# Designing a nanobody against IscA

The target is the Fe-S cluster assembly iron-binding protein IscA from Acidaminobacter.

Target sequence: MLRVETNPETLVEIAKVVEAQEGPKNVRIFVAGYACSGPSLGLALDDVKEADFSHKQGEINFVMDKELFENLGDIKVEFVGNGYLVQPVEQAEGGCGSCSGCGH

Starting nanobody, numbered sequentially along the chain: QVQLQESGGGLVQPGGSLRLSCAASGSISGDFSVGWYRQAPGKQREQVATIKRGGLLYYADSVKGRFTISRDNAKNTVYLQMNSLKPEDTAVYYCNAELRRGSRKIAESWGQGTQVTVSS

Predicted starting complex, target first:
Amino acid sequence: MLRVETNPETLVEIAKVVEAQEGPKNVRIFVAGYACSGPSLGLALDDVKEADFSHKQGEINFVMDKELFENLGDIKVEFVGNGYLVQPVEQAEGGCGSCSGCGH
Amino acid sequence: QVQLQESGGGLVQPGGSLRLSCAASGSISGDFSVGWYRQAPGKQREQVATIKRGGLLYYADSVKGRFTISRDNAKNTVYLQMNSLKPEDTAVYYCNAELRRGSRKIAESWGQGTQVTVSS
């Protein structure tokens, strides 16, 4: 079951974007790239697909690929003034202990 | 007063690729919604892809999986990578930047447009 850790301020910011946009209103958590500490996650408006878990929180329906969620666990989503910080909850606790070559 | 200049349009065969660029003359911070619209002859302008306030992405159904929007904040530039192009993608592509306060649009800029033609 998809669980998203977030806060009311973040949900309000997402709702502004969703309300202003015609088309899909579900917020997909997706892999935007890879960093030293694991995948870099982002948000996009999209349709719900058969391979997704979804979870409605307030008026926002978050969606995420089932296999991706099973690999990463619970996701934290925060609006931090200039963007969304999207990361696995357990990654936020542990830090980058095994990633000695993250630099160039 | 942000000014926008598109580039990268041209003639391409079906299945081909193009990358559009939109250079901004002023700061287009994360508070702006920036993106691409297109207008084919005789049709209304339609939204193609947008980076919404805060980085949340939007794509029109007709381009999902084929187009990718991105930006380089250091260069004040927004990109549209267009792959697997089809004749129906033929249009003038416009860059847009929009700043809102609540539901009110308080600033908006449009580029002059760049022609994309997909023809066999």

All structures and binding changes described here are computational predictions, not experimental observations.

Trial 1. The CDR2 substitutions G54A and L57G greatly reduce predicted binding. In the starting design, binder Gly54 makes a backbone hydrogen bond with target Tyr84, while binder Leu57 rests against target Phe30 and Ala44 and pairs its backbone with target Leu43 and Leu45. The variant cannot be placed reliably on the target. Glycine at 57 removes a nonpolar side chain and may loosen that pairing, although either substitution could be responsible.

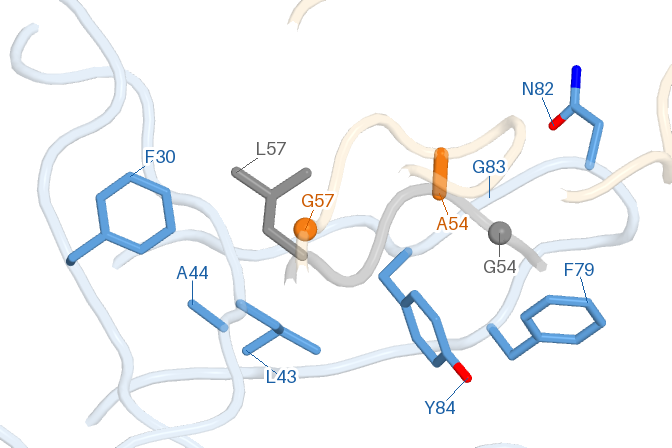
G54A and L57G, overlaid on the earlier pose near target Phe30, Ala44 and Tyr84, with old side chains gray, new ones orange and target residues blue. In every panel, a dashed line is a polar contact in that particular model; the text goes by what most predictions agree on, which may be fewer bonds.

Trial 2. With L56F and Y58H, both in CDR2, the nanobody is predicted to bind far worse. Binder Leu56 sits between Val17 on a target helix and Leu43, Ala44 and Leu45 on a target strand, and binder Tyr58 lies against target Gln21. No dependable binding geometry emerges. A rigid phenyl ring may fit poorly in leucine's place, but its effect cannot be separated from that of the histidine.

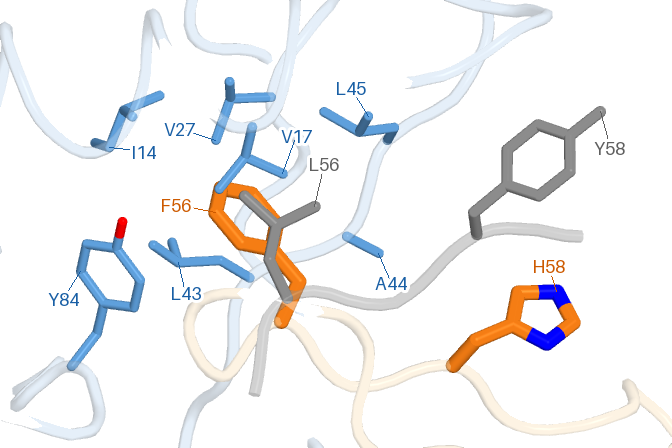
L56F and Y58H near target Val17, Leu43, Ala44 and Leu45.

Trial 3. Combining L56T with Y58R has a strongly negative predicted effect. Threonine is shorter than leucine and brings a hydroxyl group to the nonpolar patch around target Val17 and Leu43, while arginine replaces the ring beside target Gln21 with a flexible, charged chain. The modelled complex is too uncertain to show new contacts.

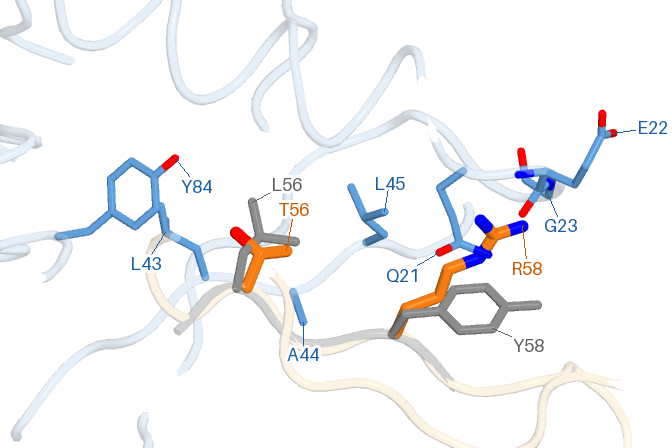
L56T and Y58R, overlaid on the earlier pose near target Gln21, Leu43 and Leu45.

Trial 4. G54Y together with L56N is expected to reduce affinity sharply. Tyrosine adds a large ring where the binder's backbone meets target Tyr84, and asparagine puts a polar amide among the hydrophobic neighbors of Leu56. Crowding and poor burial are both plausible causes, but there is no trustworthy structure to decide between them.

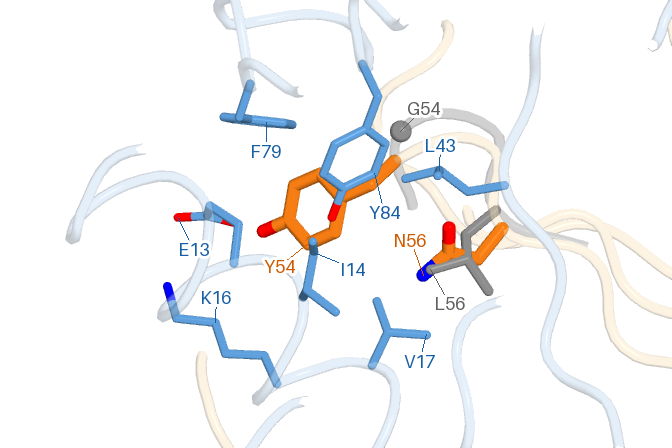
G54Y and L56N, overlaid on the earlier pose near target Val17, Leu43 and Tyr84.

Trial 5. Predicted binding is greatly reduced by R53L and G54A in CDR2. Binder Arg53 forms a salt bridge with target Glu13, though it also lies near the like charge of target Lys16. Leucine removes both interactions, and alanine restricts the neighboring backbone. The variant's position on the target is uncertain, so the cause remains open.

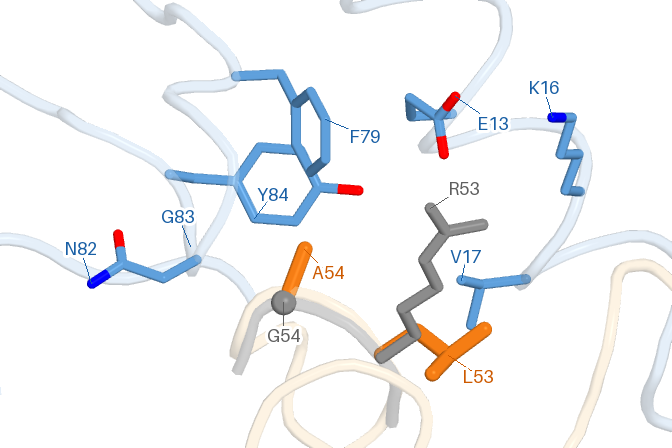
R53L and G54A near target Glu13, Lys16 and Tyr84.

Trial 6. Y58R alone leaves predicted binding essentially unchanged. Where tyrosine lay against target Gln21, arginine hydrogen-bonds to that residue and to the backbone of Glu22, and touches Pro24. Binder Leu56 gains contact with target Tyr84, but binder Lys52 loses its hydrogen bond to Gln21, so gains and losses may cancel. This tolerance points to L56T as the likely problem in trial 3. The starting nanobody remains the best design so far.

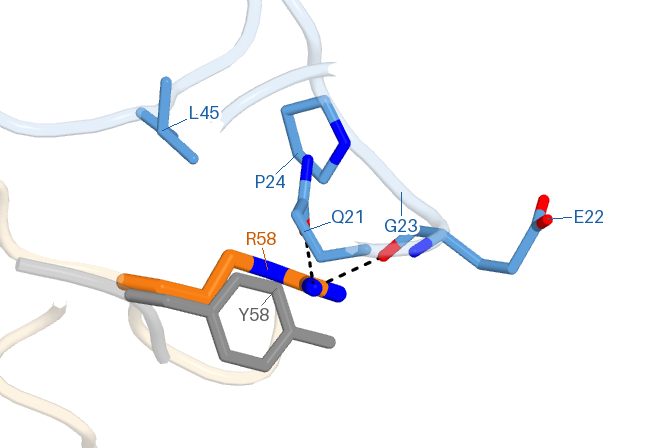
Y58R near target Gln21, Glu22 and Pro24.

Trial 7. The variant carrying D31Q in CDR1 and Y58N is predicted to bind worse. Binder Asp31 only grazes target Gly81, and Tyr58 contacts target Gln21. Asparagine may be too short to do what tyrosine or arginine does there, but the complex is not modelled reliably, and the glutamine could also contribute.

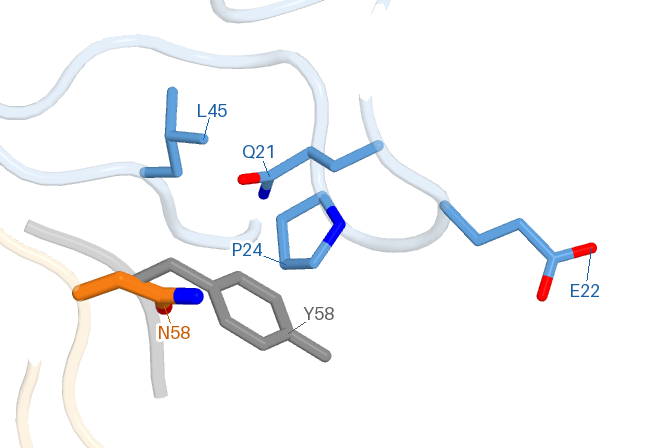
Y58N near target Gln21, Glu22 and Pro24.

Trial 8. On its own, L57D has a large negative effect on predicted binding. Leucine covers target Phe30 and Ala44, and with aspartate no convincing complex forms. A carboxylate is costly to bury against such a surface, and aspartate is also poorly suited to the strand-like backbone pairing at this position.

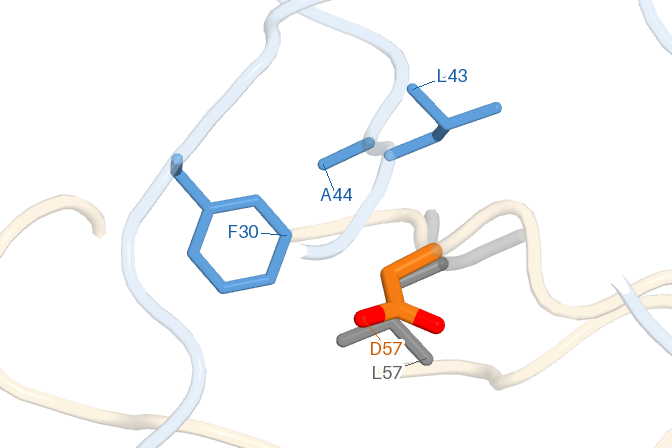
L57D near target Phe30, Leu43 and Ala44.

Trial 9. The single substitution L56Y is expected to reduce affinity greatly. The variant has no well-defined placement, so its contacts are unknown. Together with the phenylalanine variant in trial 2, it suggests that the space between target Val17 and the Leu43 to Leu45 strand accommodates an aromatic ring poorly.

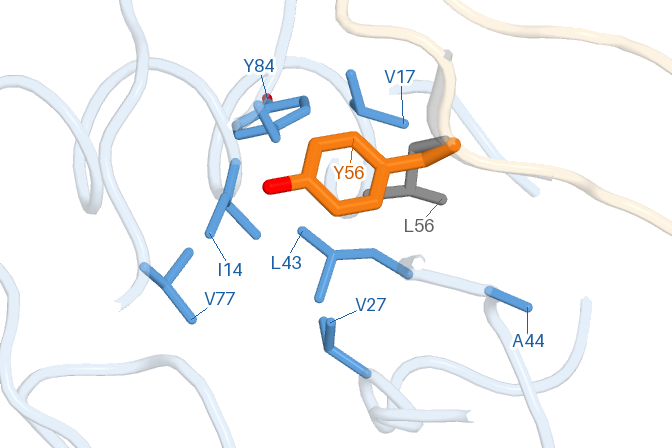
L56Y, overlaid on the earlier pose near target Ile14, Val17 and Leu43.

Trial 10. With L56K and Y58Q, predicted binding falls steeply. Lysine brings a positive charge to leucine's hydrophobic surroundings, and glutamine removes the ring next to target Gln21. The buried charge is a reasonable suspect, though the paired substitutions and an unreliable structure prevent a firm assignment.

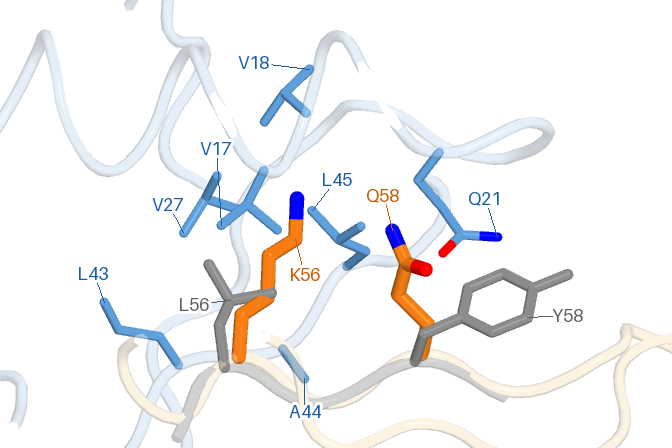
L56K and Y58Q, overlaid on the earlier pose near target Val17, Gln21 and Leu45.

Trial 11. L56R is predicted to bind far worse than the best design so far. Again the model finds no clear arrangement, and this time position 56 alone is responsible. Target Val17, Leu43, Ala44 and Leu45 offer no countercharge, so a long, charged side chain is probably a poor match.

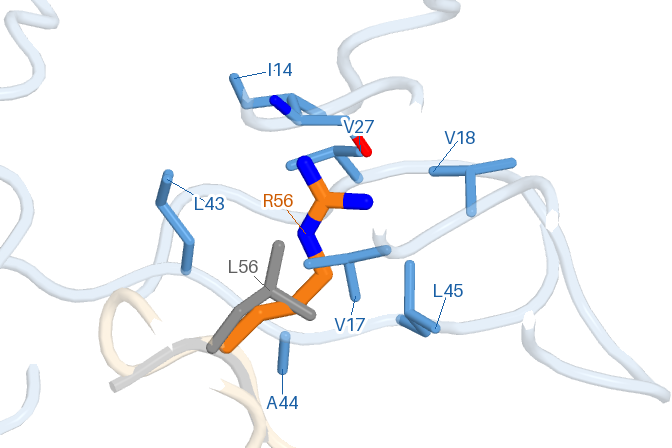
L56R, overlaid on the earlier pose near target Val17, Leu43 and Leu45.

Trial 12. G30S in CDR1, combined with L56I, greatly improves predicted binding. Binder Gly30 only brushed target Asn82, whereas serine rests against it and hydrogen-bonds to its backbone. Ile56 keeps leucine's contacts and also reaches target Tyr84. Isoleucine preserves size and hydrophobicity, and its branching near the backbone favors an extended strand. Either substitution may drive the gain, and both are carried forward in the new best design so far.

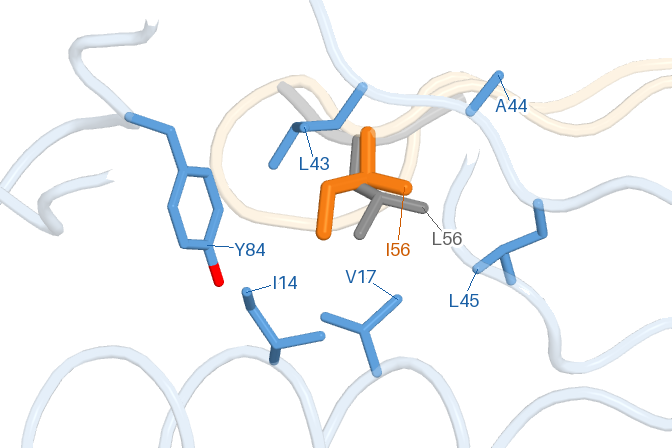
L56I near target Val17, Leu43, Leu45 and Tyr84.

Trial 13. Adding G54A and the CDR3 substitution R100Q leaves predicted binding about the same. Binder Gly54 now only skims target Asn82, Gly83 and Tyr84, and alanine makes firmer contact with Tyr84. Gln100, like arginine, hardly reaches target Ala20. Binder Ile56 gains contact with target Ile14, but the Ser30 hydrogen bond and the Arg53 salt bridge are lost, perhaps offsetting the added packing. Neither substitution is kept.

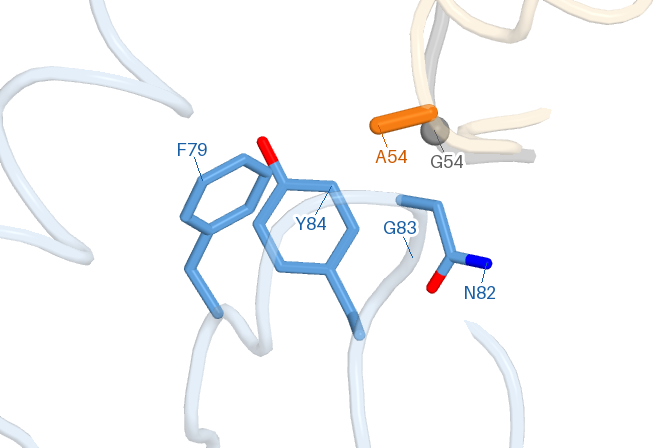
G54A near target Asn82, Gly83 and Tyr84.

Trial 14. K52Y in CDR2 is expected to enhance affinity. Binder Lys52 touched target Val17 and hydrogen-bonded to Gln21, whereas tyrosine lies against Val17, Gln21 and Leu45, and binder Ile56 also reaches target Ile14. The hydrogen bonds from binder Ser30 to target Asn82 and from binder Gln47 to target Gln21 disappear, as does the contact of Tyr58 with Gln21. Broader nonpolar coverage appears to outweigh these losses, and Tyr52 joins the best design so far.

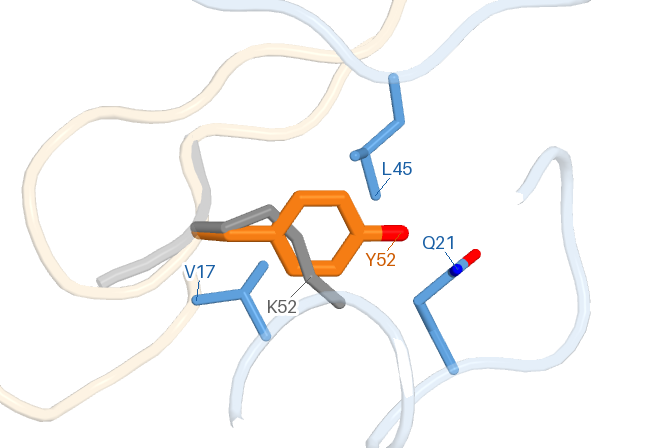
K52Y near target Val17, Gln21 and Leu45.

Trial 15. The predicted effect of R53I with L57A is strongly negative. Binder Arg53 lay against target Val17 and near Lys16, while isoleucine makes only glancing contact with Val17 and Tyr84. Ala57 keeps the backbone hydrogen bonds but no longer covers target Phe30 and Ala44. A new hydrogen bond from binder Tyr52 to target Gln21 does not compensate. Lost packing at either position could explain the drop.

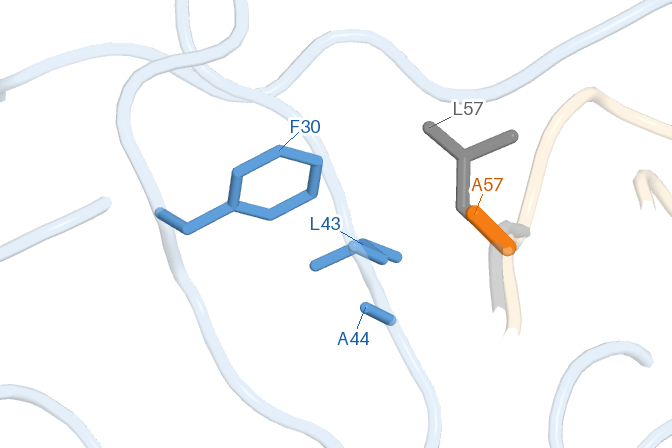
L57A near target Phe30, Leu43 and Ala44.

Trial 16. G54P reduces predicted binding. Proline presses against target Phe79, Gly83 and Tyr84, where glycine made only light contact, and binder Arg53 is no longer close to target Lys16. These apparently helpful changes do not explain the result. Proline may strain the CDR2 turn, a reminder that more contact need not mean a better design.

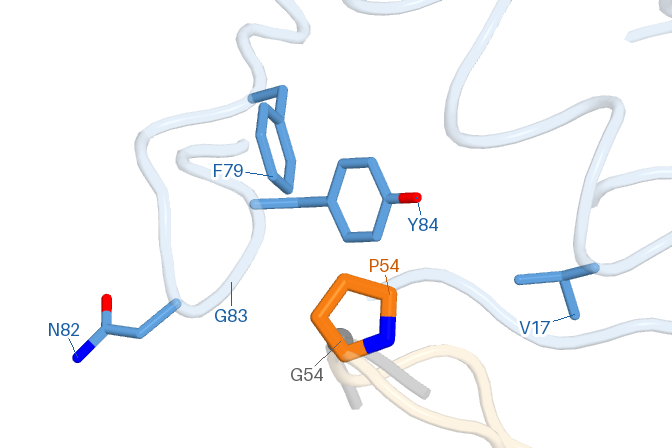
G54P near target Phe79, Gly83 and Tyr84.

Trial 17. The nanobody with G54N and I56V is predicted to bind worse. Asn54 gains contact with target Phe79 and Asn82. Val56, a carbon smaller than isoleucine, loses target Ile14 while keeping its other neighbors. Incomplete filling of this hydrophobic site is a plausible cause, although the asparagine may share responsibility.

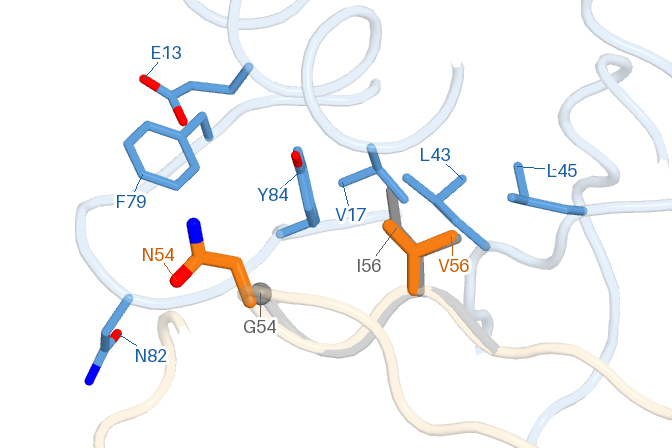
G54N and I56V near target Val17, Leu43, Phe79 and Asn82.

Trial 18. Predicted binding is improved by L57F and the CDR3 substitution S103L. Phe57 retains leucine's contacts with target Phe30 and Ala44 and its backbone hydrogen bonds, while offering a broader nonpolar face. Binder Ser103 had no persistent contact, whereas leucine lies against Glu19 and Ala20 on the target helix. Their separate contributions are unknown, and both are kept.

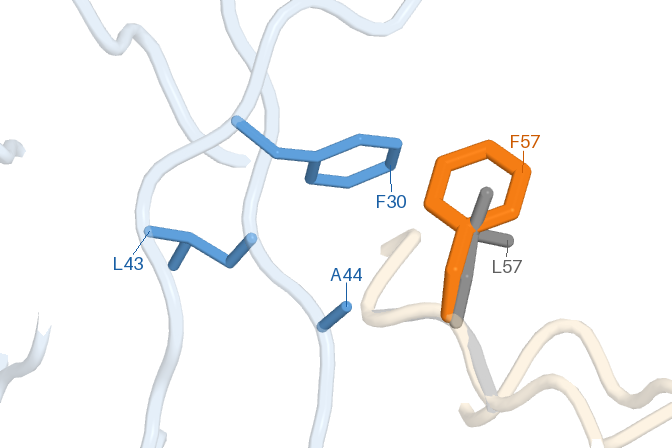
L57F near target Phe30, Leu43 and Ala44.

The best design overall comes from trial 18 and carries G30S, K52Y, L56I, L57F and S103L. It is predicted to bind far better than the starting nanobody, with a confidently modelled interface.

Final sequence: QVQLQESGGGLVQPGGSLRLSCAASGSISSDFSVGWYRQAPGKQREQVATIYRGGIFYYADSVKGRFTISRDNAKNTVYLQMNSLKPEDTAVYYCNAELRRGLRKIAESWGQGTQVTVSS

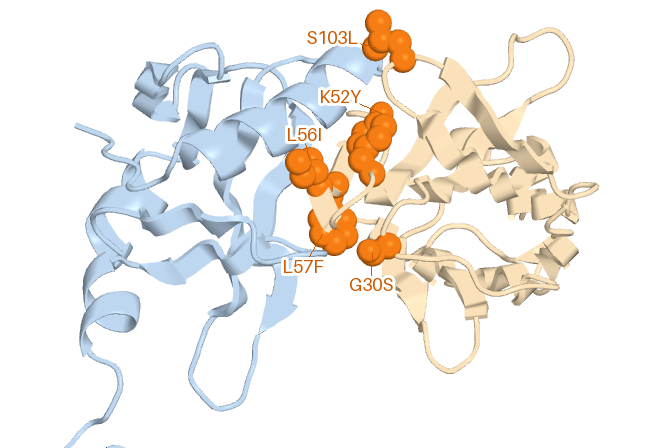
The final complex, with the target pale blue, the binder pale orange and the side chains that differ from the start as orange spheres.

For this target, the predictions favor a hydrophobic CDR2 whose backbone pairs with target Leu43 and Leu45. Binder position 56 is best served by a medium-sized aliphatic side chain, with isoleucine reaching target Ile14, Val17, Tyr84 and the Leu43 to Leu45 strand. Position 57 suits leucine or phenylalanine over target Phe30 and Ala44, and position 52 favors tyrosine against Val17, Gln21 and Leu45.

Around this core, the favored design has binder Ser30 against target Asn82, Leu103 against Glu19 and Ala20, and Arg53 against Val17, while framework Asp61 and Lys64 form salt bridges with target Lys49 and Asp46, respectively. Position 58 accepts tyrosine or arginine, and position 54 is best left as glycine, though alanine can be tolerated. The predictions argue against aromatic, polar or charged side chains at 56, very small or acidic ones at 57, and proline at 54.